# Minibinder variants against ATP phosphoribosyltransferase

The target was ATP phosphoribosyltransferase from Deinococcus radiodurans.

Target sequence: MTAQTTPERRPDHLTLALPKGRIMDDAIALLSQAGLPLTRPEASRALRHEFPGVTVLELRNQDVPVYVDLGVADAGIVGKDVLLEAGRPVYEPVDLHFAECRLSLIREIGASGPIARVGTKYPRAARAYLQERGIPAEVVKLSGNIELAALTGLADAVIDLVQTGSTLRANHLEEVDVLFHSSARLIVNRTALKLRRERLRPLIARLRELTAPAGEES

Starting binder: MSAEEEELQVRKDFRAFFQEVIRRRPSIEEFDRRLKKFGARVAGNMNLAAYRDELRELFKIYLSL

Modelled complex:
């Protein structure tokens, strides 16, 4: 079965890549405040959702930068952690200031000694951090549960996202360093910013206004 | 021994168990068998059955090292 083929799109039509999971609800609410006619899609297995003048592609987090880079989507919303790990050349015009967390180096409480192996879902970020700090550790890519990597002794430290730190403390883990802070970002395809200017520029401006830090004026 | 101290000891025991079992480079079937046996011994303190798929994944990663 061929996917639905769209004939030549109107210049004012937007295709947006949004990640599955908790970012999607906040993203839809914010985009609606910015004037897009979006509502939370009904529970379904559909990955493509149609609204007046807007198509939303519901994707895995790691696929959002790829779809925007390749121009399948004109724009998308994704965490900075995912964006940096993907390394794709897209414009990043707005920090949306939600879904805030940090990517951190984590060890068991009381752990000491050299770090020889680091487990992470973010091997690109981990290697850059270890190189910058001069830590000659092996990076092992993990697909899930960082606490099990520490529990089993697979890794001397792990690099993963932290929001409040409560899950770490519940599992006898602690942050020992912060690599970077992350939040949801608007990303835009390079060509789309030119070709769909009349739709994208007002959206970018409105999102900047809605997400501006308190007390900031122009 | 407090419940918290007992949990910490079970965590240490599991680490030793995991490292010893995988040192022998067992088949996945032998790993599962040993994990089930250990899990039964610590069921009051740690629910290893809930993490079976994740532990199998870590087992495969560890053997590739």
């Amino acid at each position: 079965m061929t996917a639905q083929t769209t004939p030549e799109r109107r210049p004012d039509h937007l295709t947006l890549a949004l990640p599955k999971g908790r970012i999607m609800d906040d993203a839809i609410a914010l985009l609606s405040q910015a004037g897009l006619p979006l509502t939370r899609p009904e529970a379904s297995r559909a990955l493509r959702h149609e609204f007046p003048g807007v198509t939303v592609l519901e994707l895995r987090n790691q696929d959002v930068p790829v779809y925007v880079d390749l121009g399948v989507a004109d724009a998308g919303i994704v965490g900075k952690d995912v964006l940096l790990e993907a390394g794709r050349p897209v414009y990043e015009p707005v920090d949306l200031h939600f879904a805030e967390c940090r990517l951190s180096l984590i060890r068991e409480i009381g752990a000491s000694g050299p770090i020889a192996r680091v487990g992470t879902k973010y091997p690109r970020a981990a290697r850059a951090y270890l190189q910058e700090r001069g830590i000659p550790a092996e990076v092992v890519k993990l697909s899930g549960n960082i606490e099990l990597a520490a529990l089993t002794g697979l890794a001397d430290a792990v690099i993963d996202l932290v929001q409040t730190g409560s899950t770490l403390r519940a599992n006898h883990l602690e942050e020992v360093d912060v690599l970077f802070h992350s939040s949801a970002r608007l990303i835009v395809n390079r060509t789309a910013l030119k070709l769909r200017r009349e739709r994208l520029r007002p959206l970018i401006a409105r999102l900047r206004e809605l997400t501006a830090p308190a007390g900031e004026e122009s | 021994m407090s419940a918290e101290e007992e949990e910490l000891q079970v965590r240490k025991d599991f680490r030793a168990f995991f490292q010893e079992v995988i040192r022998r480079r067992p088949s996945i079937e032998e790993f599962d068998r040993r994990l089930k046996k250990f899990g039964a011994r610590v069921a009051g303190n740690m629910n290893l059955a809930a993490y079976r798929d994740e532990l199998r994944e870590l087992f495969k990663i560890y053997l590739s090292l």

All structures were computer models, and every effect on binding was predicted from them rather than measured.

## Mutant 1

Changing F to Q at position 18 and Q to N at position 19, in the binder's first helix, made predicted affinity far lower. Binder F18 had rested on target T152, while Q19 only grazed target T152 and G153. The mutant could not be placed reliably, perhaps for want of the aromatic ring, though the two edits were not separated.

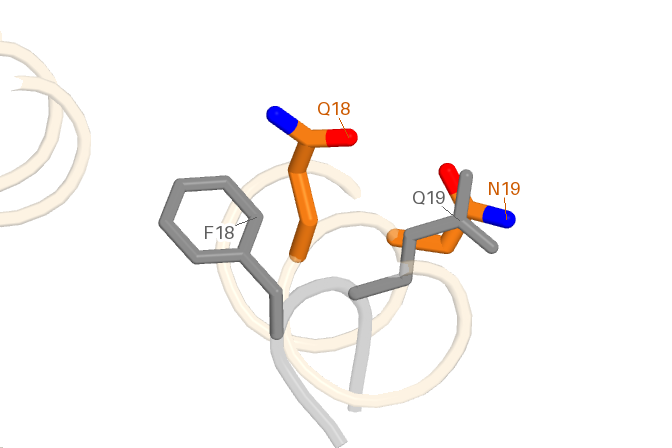
F to Q at 18 and Q to N at 19, with the old binder overlaid on the new pose, old side chains gray, new ones orange and no target residue (otherwise blue) near enough to draw. Only one of the repeated predictions is pictured each time, with dashes for its possible hydrogen bonds; the text follows the consensus of the predictions, so the two can differ.

## Mutant 2

With L to I at position 8 in helix 1 and A to P at position 43 in a loop, the binder underperformed in silico. Residue 8 still lay against target H172, and the proline brushed target A170 and N171. Binder V42 and M46 gained packing while R15 lost target G153, a mixed picture that did not explain the decline.

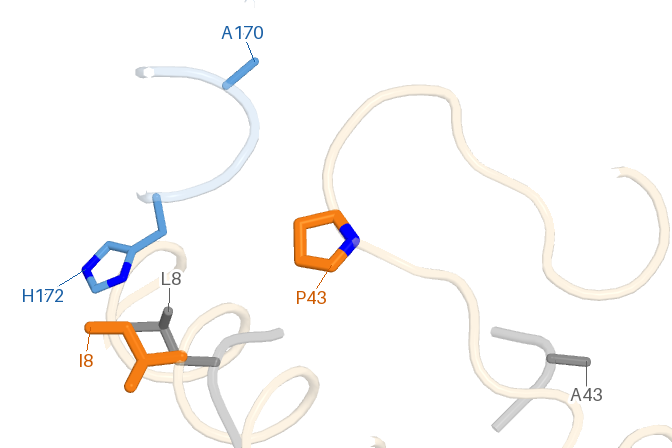
L to I at 8 and A to P at 43, with target A170 and H172.

## Mutant 3

R to K at position 15 in helix 1 and Y to Q at position 62 in helix 3 gave higher predicted affinity, and this mutant became the parent. Lysine kept the salt bridge to target E108 and the packing on G153, but gave up arginine's hydrogen bonds to the target backbone at A150 and L151. Glutamine met target L154 as tyrosine had. The contacts did not reveal which edit helped.

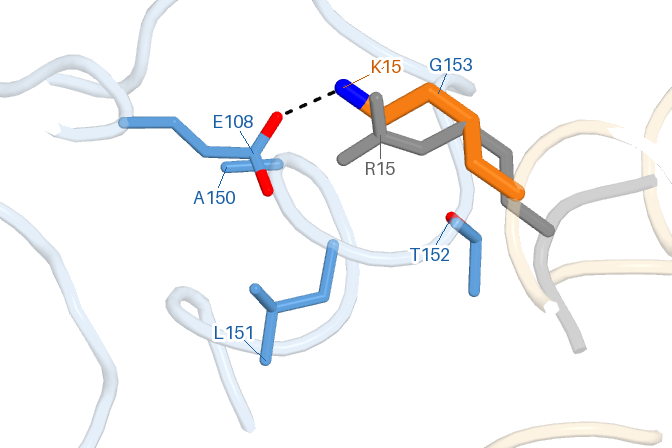
R to K at 15, with target E108 and A150 through G153.

## Mutant 4

L to I at position 8, I to A at position 22 and E to D at position 54 together outperformed the parent in silico, and all were carried forward. In helix 1, I8 stayed on target H172 and residue 22 had no lasting target contact. In helix 3, aspartate kept target L148 and added N145. The shorter acid may have fitted better, but its contribution was not isolated.

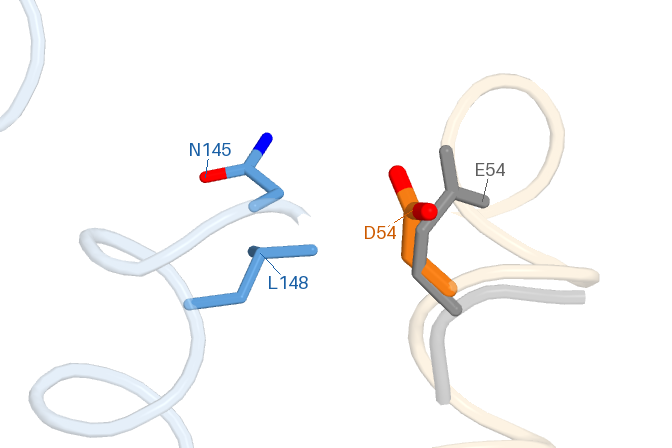
E to D at 54, beside target N145 and L148.

## Mutant 5

Predicted affinity was much lower after F to H at position 18 and Q to I at position 19, and no dependable pose emerged. In the parent, F18 covered target T152 and Q19 now hydrogen-bonded to the target backbone at T152 and G153. Histidine is more polar than phenylalanine, and an isoleucine side chain cannot make hydrogen bonds, so either could have been responsible.

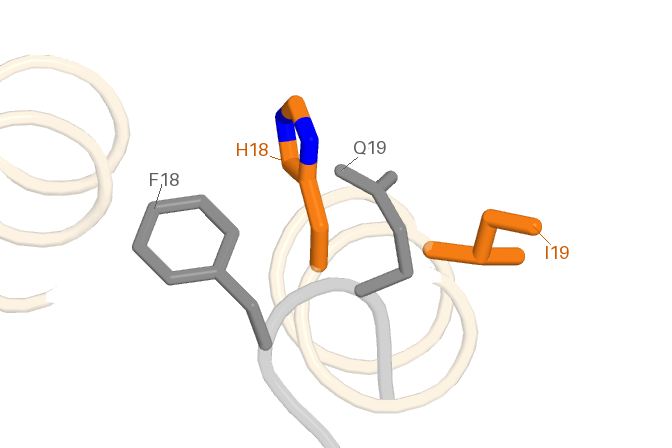
F to H at 18 and Q to I at 19, with the old binder overlaid on the new pose.

## Mutant 6

K to R at position 12, in helix 1, left predicted affinity essentially unchanged, and the parent was retained. Neither side chain engaged the target steadily, and the charge was conserved. Elsewhere, binder R11 gained a hydrogen bond to the backbone of target N171, while binder D54 lost target N145.

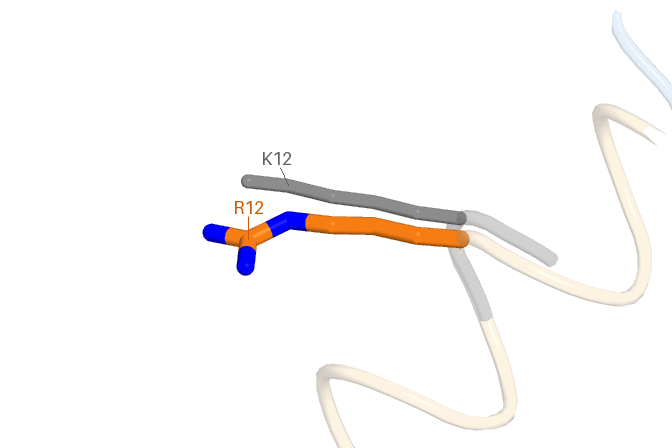
K to R at 12, with no target residue near enough to draw.

## Mutant 7

The mutant carrying K to Y at position 15, M to F at position 46 and L to Y at position 58 underperformed badly in silico. In the parent, K15 paired with target E108, loop residue M46 touched target L151, and L58 in helix 3 sat against target L148 and L154. Losing the charge or crowding those leucines could have hurt, but the pose was too uncertain to tell.

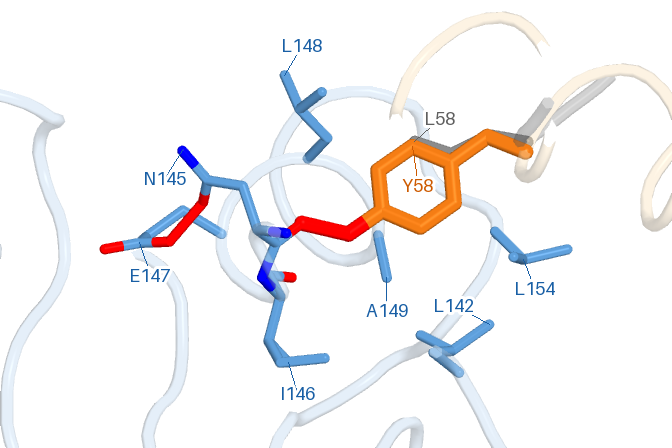
L to Y at 58, among target residues including L142, L148, A149 and L154.

## Mutant 8

R to Q at position 24 in helix 1 and L to F at position 55 in helix 3 roughly matched the parent in silico and were not kept. Residue 24 had no stable target contact either way. Phenylalanine held target L148 and also reached T152, but binder R11 lost target L151. The site appeared to accept a larger hydrophobe without rewarding it.

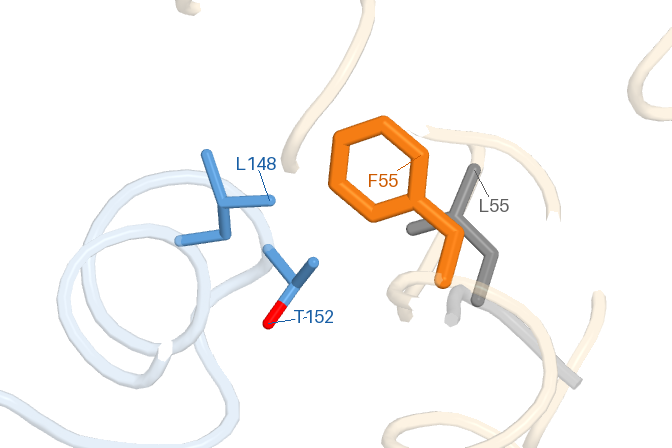
L to F at 55, against target L148 and T152.

## Mutant 9

Combining D to T at position 54 with L to Q at position 58 lowered predicted affinity. Both residues kept their packing partners and added hydrogen bonds, threonine to target N145 and glutamine to target T152, while binder Q19 lost its hold on target G153. Placing an amide among the target's leucines may have cost more than the new bonds returned.

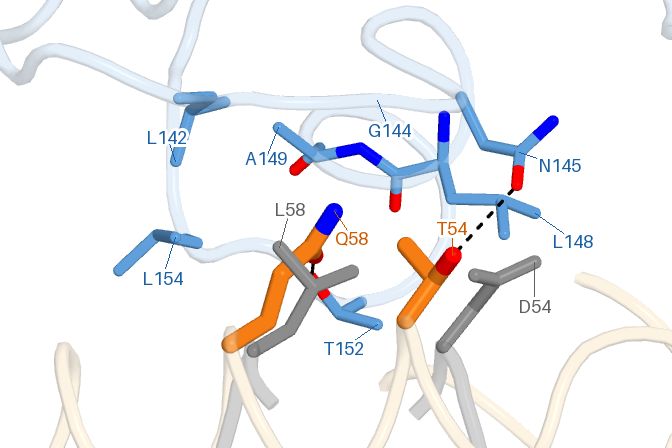
D to T at 54 and L to Q at 58, with target residues including N145, L148, T152 and L154.

## Mutant 10

On its own, F to N at position 18 sent predicted affinity far lower. A small polar amide replaced the ring that had lain on target T152, and the binder had no convincing placement. This isolated F18 as important, probably for its broad nonpolar surface, and was consistent with mutants 1 and 5.

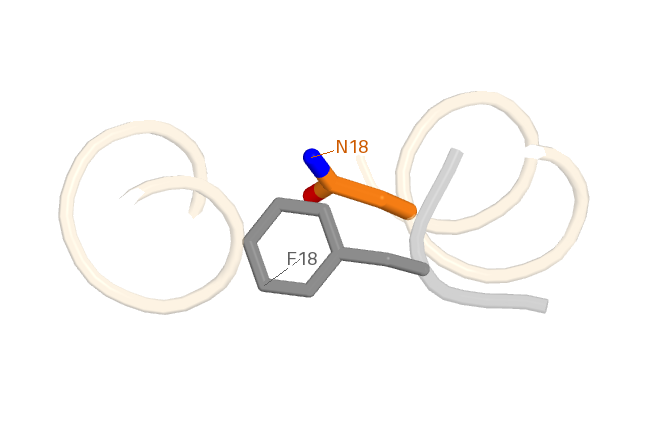
F to N at 18, with the old binder superimposed on the new pose.

## Mutant 11

Predicted affinity held level with Y to R at position 51, in helix 3, so the parent stayed. Arginine leaned on target L148 as tyrosine had, presumably through its aliphatic stem, and added a hydrogen bond to target N171. That gain may have been offset as binder R11 lost target L151 and binder Q19 lost target G153.

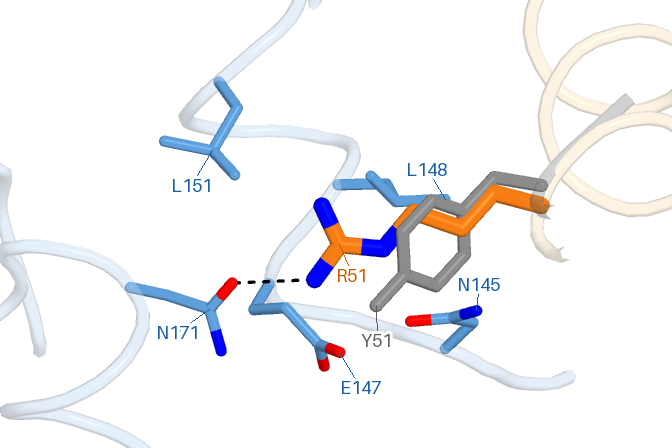
Y to R at 51, with target residues including L148, L151 and N171.

## Mutant 12

D to Y at position 54 underperformed the parent in silico. Tyrosine retained target N145 and L148, and added packing and a backbone hydrogen bond at target G144. However, binder L55 came away from target L148, suggesting that the ring made its new contacts at the expense of a more useful one next door.

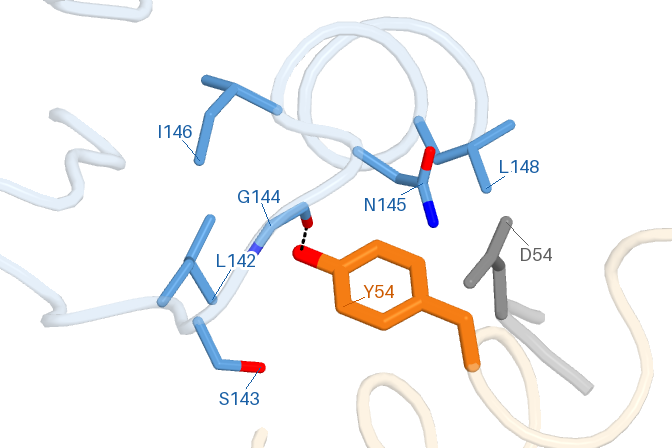
D to Y at 54, with target residues including G144, N145 and L148.

## Mutant 13

After L to F at position 58 and Q to Y at position 62, predicted affinity was far lower. Phenylalanine added target L142 and A149 to leucine's contacts, and residue 62 stayed on target L154. In helix 1, though, binder R11 and F14 both lost target L151. Extra bulk on helix 3 may have disturbed the seating of helix 1.

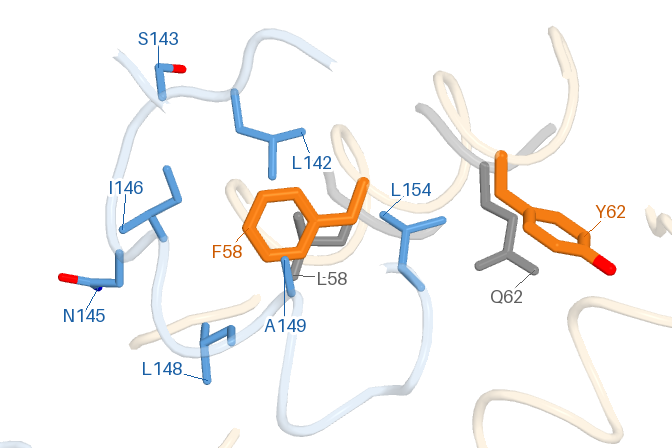
L to F at 58 and Q to Y at 62, with target residues including L142, L148, A149 and L154.

## Mutant 14

The single edit L to D at position 55 underperformed by a wide margin in silico. Leucine had packed against target L148, and with aspartate no trustworthy pose was found. Since phenylalanine had been tolerated here, the likely problem was burying a charge against a hydrophobic side chain.

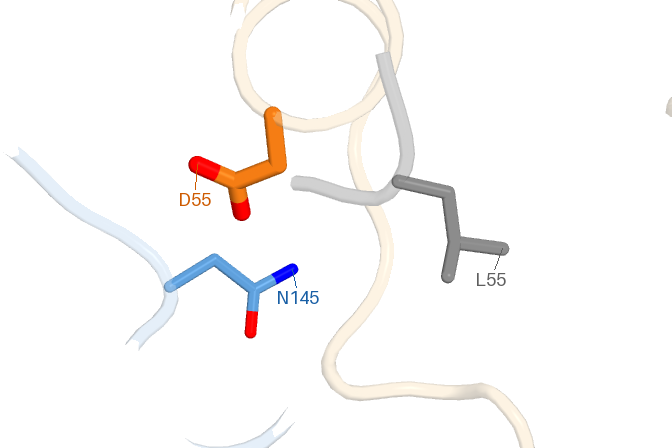
L to D at 55 near target N145, with the old binder overlaid on the new pose.

## Mutant 15

D to F at position 54 with Q to Y at position 62 gave much lower predicted affinity. The parent's D54 had touched target N145 and L148, and its Q62 target L154, but the mutant's contacts could not be assigned. The result echoed mutants 12 and 13, where aromatic rings at these positions also accompanied a decline.

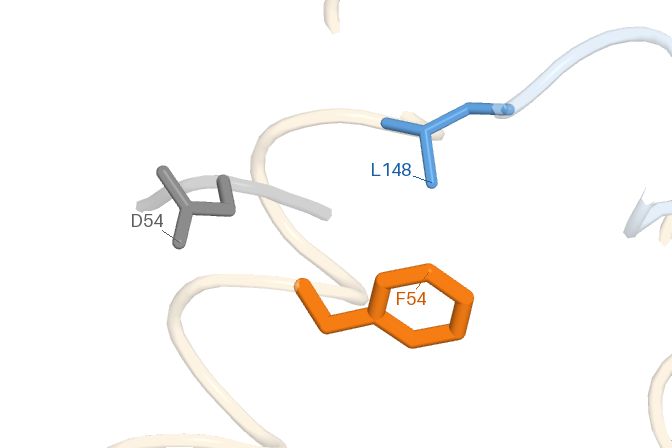
D to F at 54 near target L148, with the old binder superimposed on the new pose.

## Mutant 16

R to N at position 11 and L to V at position 55 produced lower predicted affinity. From helix 1, arginine had lain across target L151 and H172, which asparagine hardly reached. Valine still met target L148, but binder Y51 and D54 no longer did. Shortening either side chain could have loosened the fit.

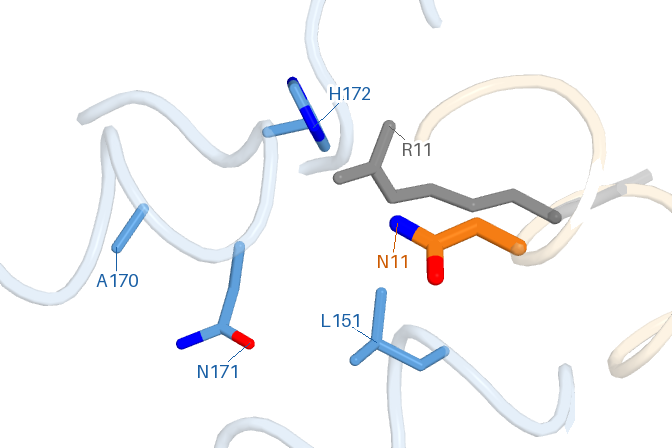
R to N at 11, with target L151, A170, N171 and H172.

## Mutant 17

With P to V at position 26, in a loop, the mutant slightly outperformed the parent in silico and replaced it. Neither residue made sustained contact with the target, and binder D54 lost its packing on target N145. The contacts did not account for this small gain.

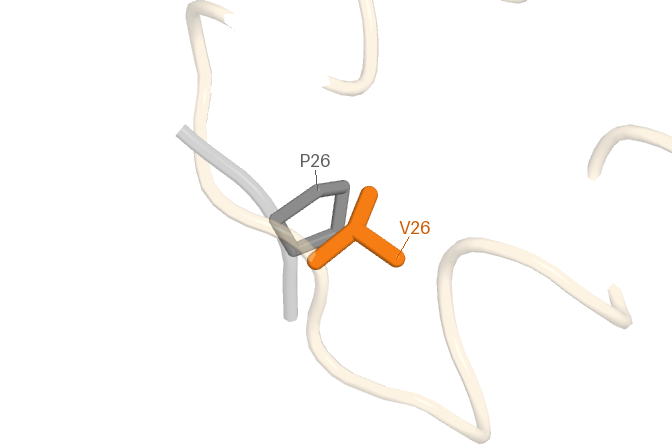
P to V at 26, with no target residue close enough to show.

## Mutant 18

K to E at position 37 in helix 2 and L to F at position 55 made little difference to predicted affinity, and neither was carried forward. The charge reversal lay outside the interface. Phenylalanine again bridged target L148 and T152 while binder R11 lost target L151, the same exchange seen in mutant 8.

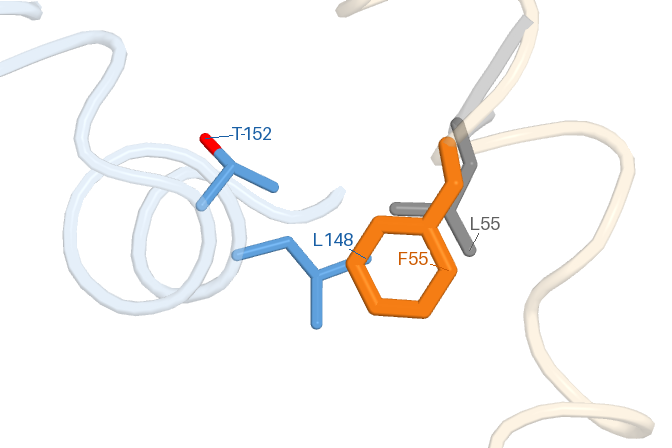
L to F at 55, beside target L148 and T152.

## Mutant 19

Together, K to A at position 15, M to V at position 46 and I to E at position 61 left predicted affinity far lower, with no credible pose. Alanine could not form the salt bridge to target E108, and glutamate put a charge where I61, in helix 3, had met target L142. Binder M46 had only skimmed target L151, making the other edits likelier causes, though none was tested alone.

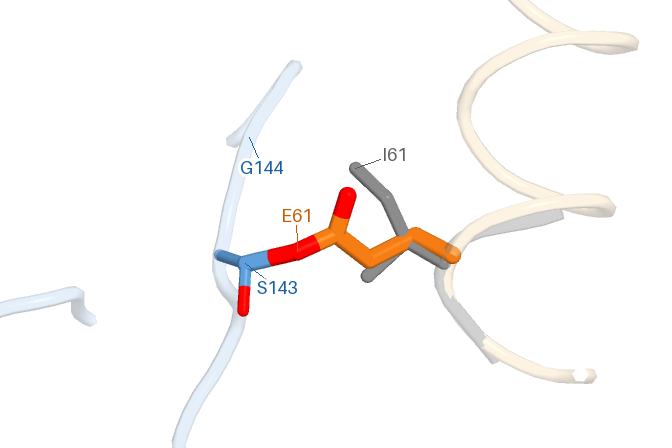
I to E at 61 near target S143 and G144, with the old binder overlaid on the new pose.

## The best design

Mutant 17 was the best overall, with far higher predicted affinity than the start and an interface modelled with moderate confidence. It carried L to I at position 8, R to K at 15, I to A at 22, P to V at 26, E to D at 54 and Y to Q at 62.

Final binder: MSAEEEEIQVRKDFKAFFQEVARRRVSIEEFDRRLKKFGARVAGNMNLAAYRDDLRELFKIQLSL

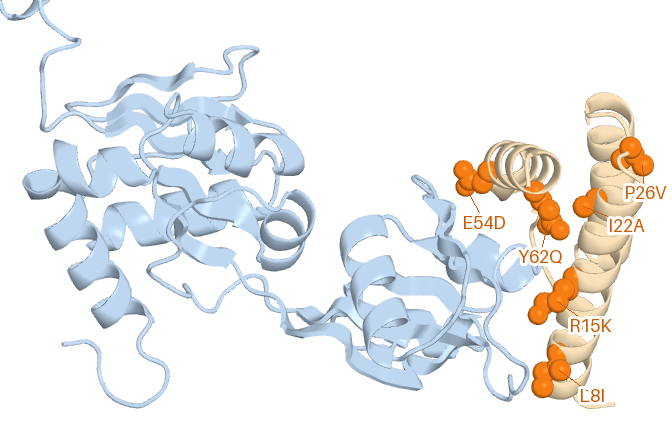
The whole final complex, with the target pale blue, the binder pale orange and side chains that differ from the start as orange spheres.

## What this target wanted from a binder

On binder helix 1, the predictions favored phenylalanine at 18 against target T152, with F14 alongside on target L151 and T152. Around them, the preferred design had lysine at 15 paired with target E108, glutamine at 19 bonded to the target backbone, and a long arginine at 11 reaching target L151, N171 and H172, although these three were only varied in combinations.

On helix 3, they favored nonpolar packing around target L142, L148 and L154, supplied by leucine or phenylalanine at 55, leucine at 58 and isoleucine at 61. Position 51 accepted tyrosine or arginine, while the best combination had a small aspartate at 54 and glutamine at 62.

The clearest things to avoid were a polar residue at 18, an acid at 55 and an aromatic ring at 54. Combined edits also argued against losing the charge at 15, adding one at 61, or placing rings at 58 and 62 or an amide at 58. Extra contacts often failed to raise predicted affinity when existing ones were lost in exchange.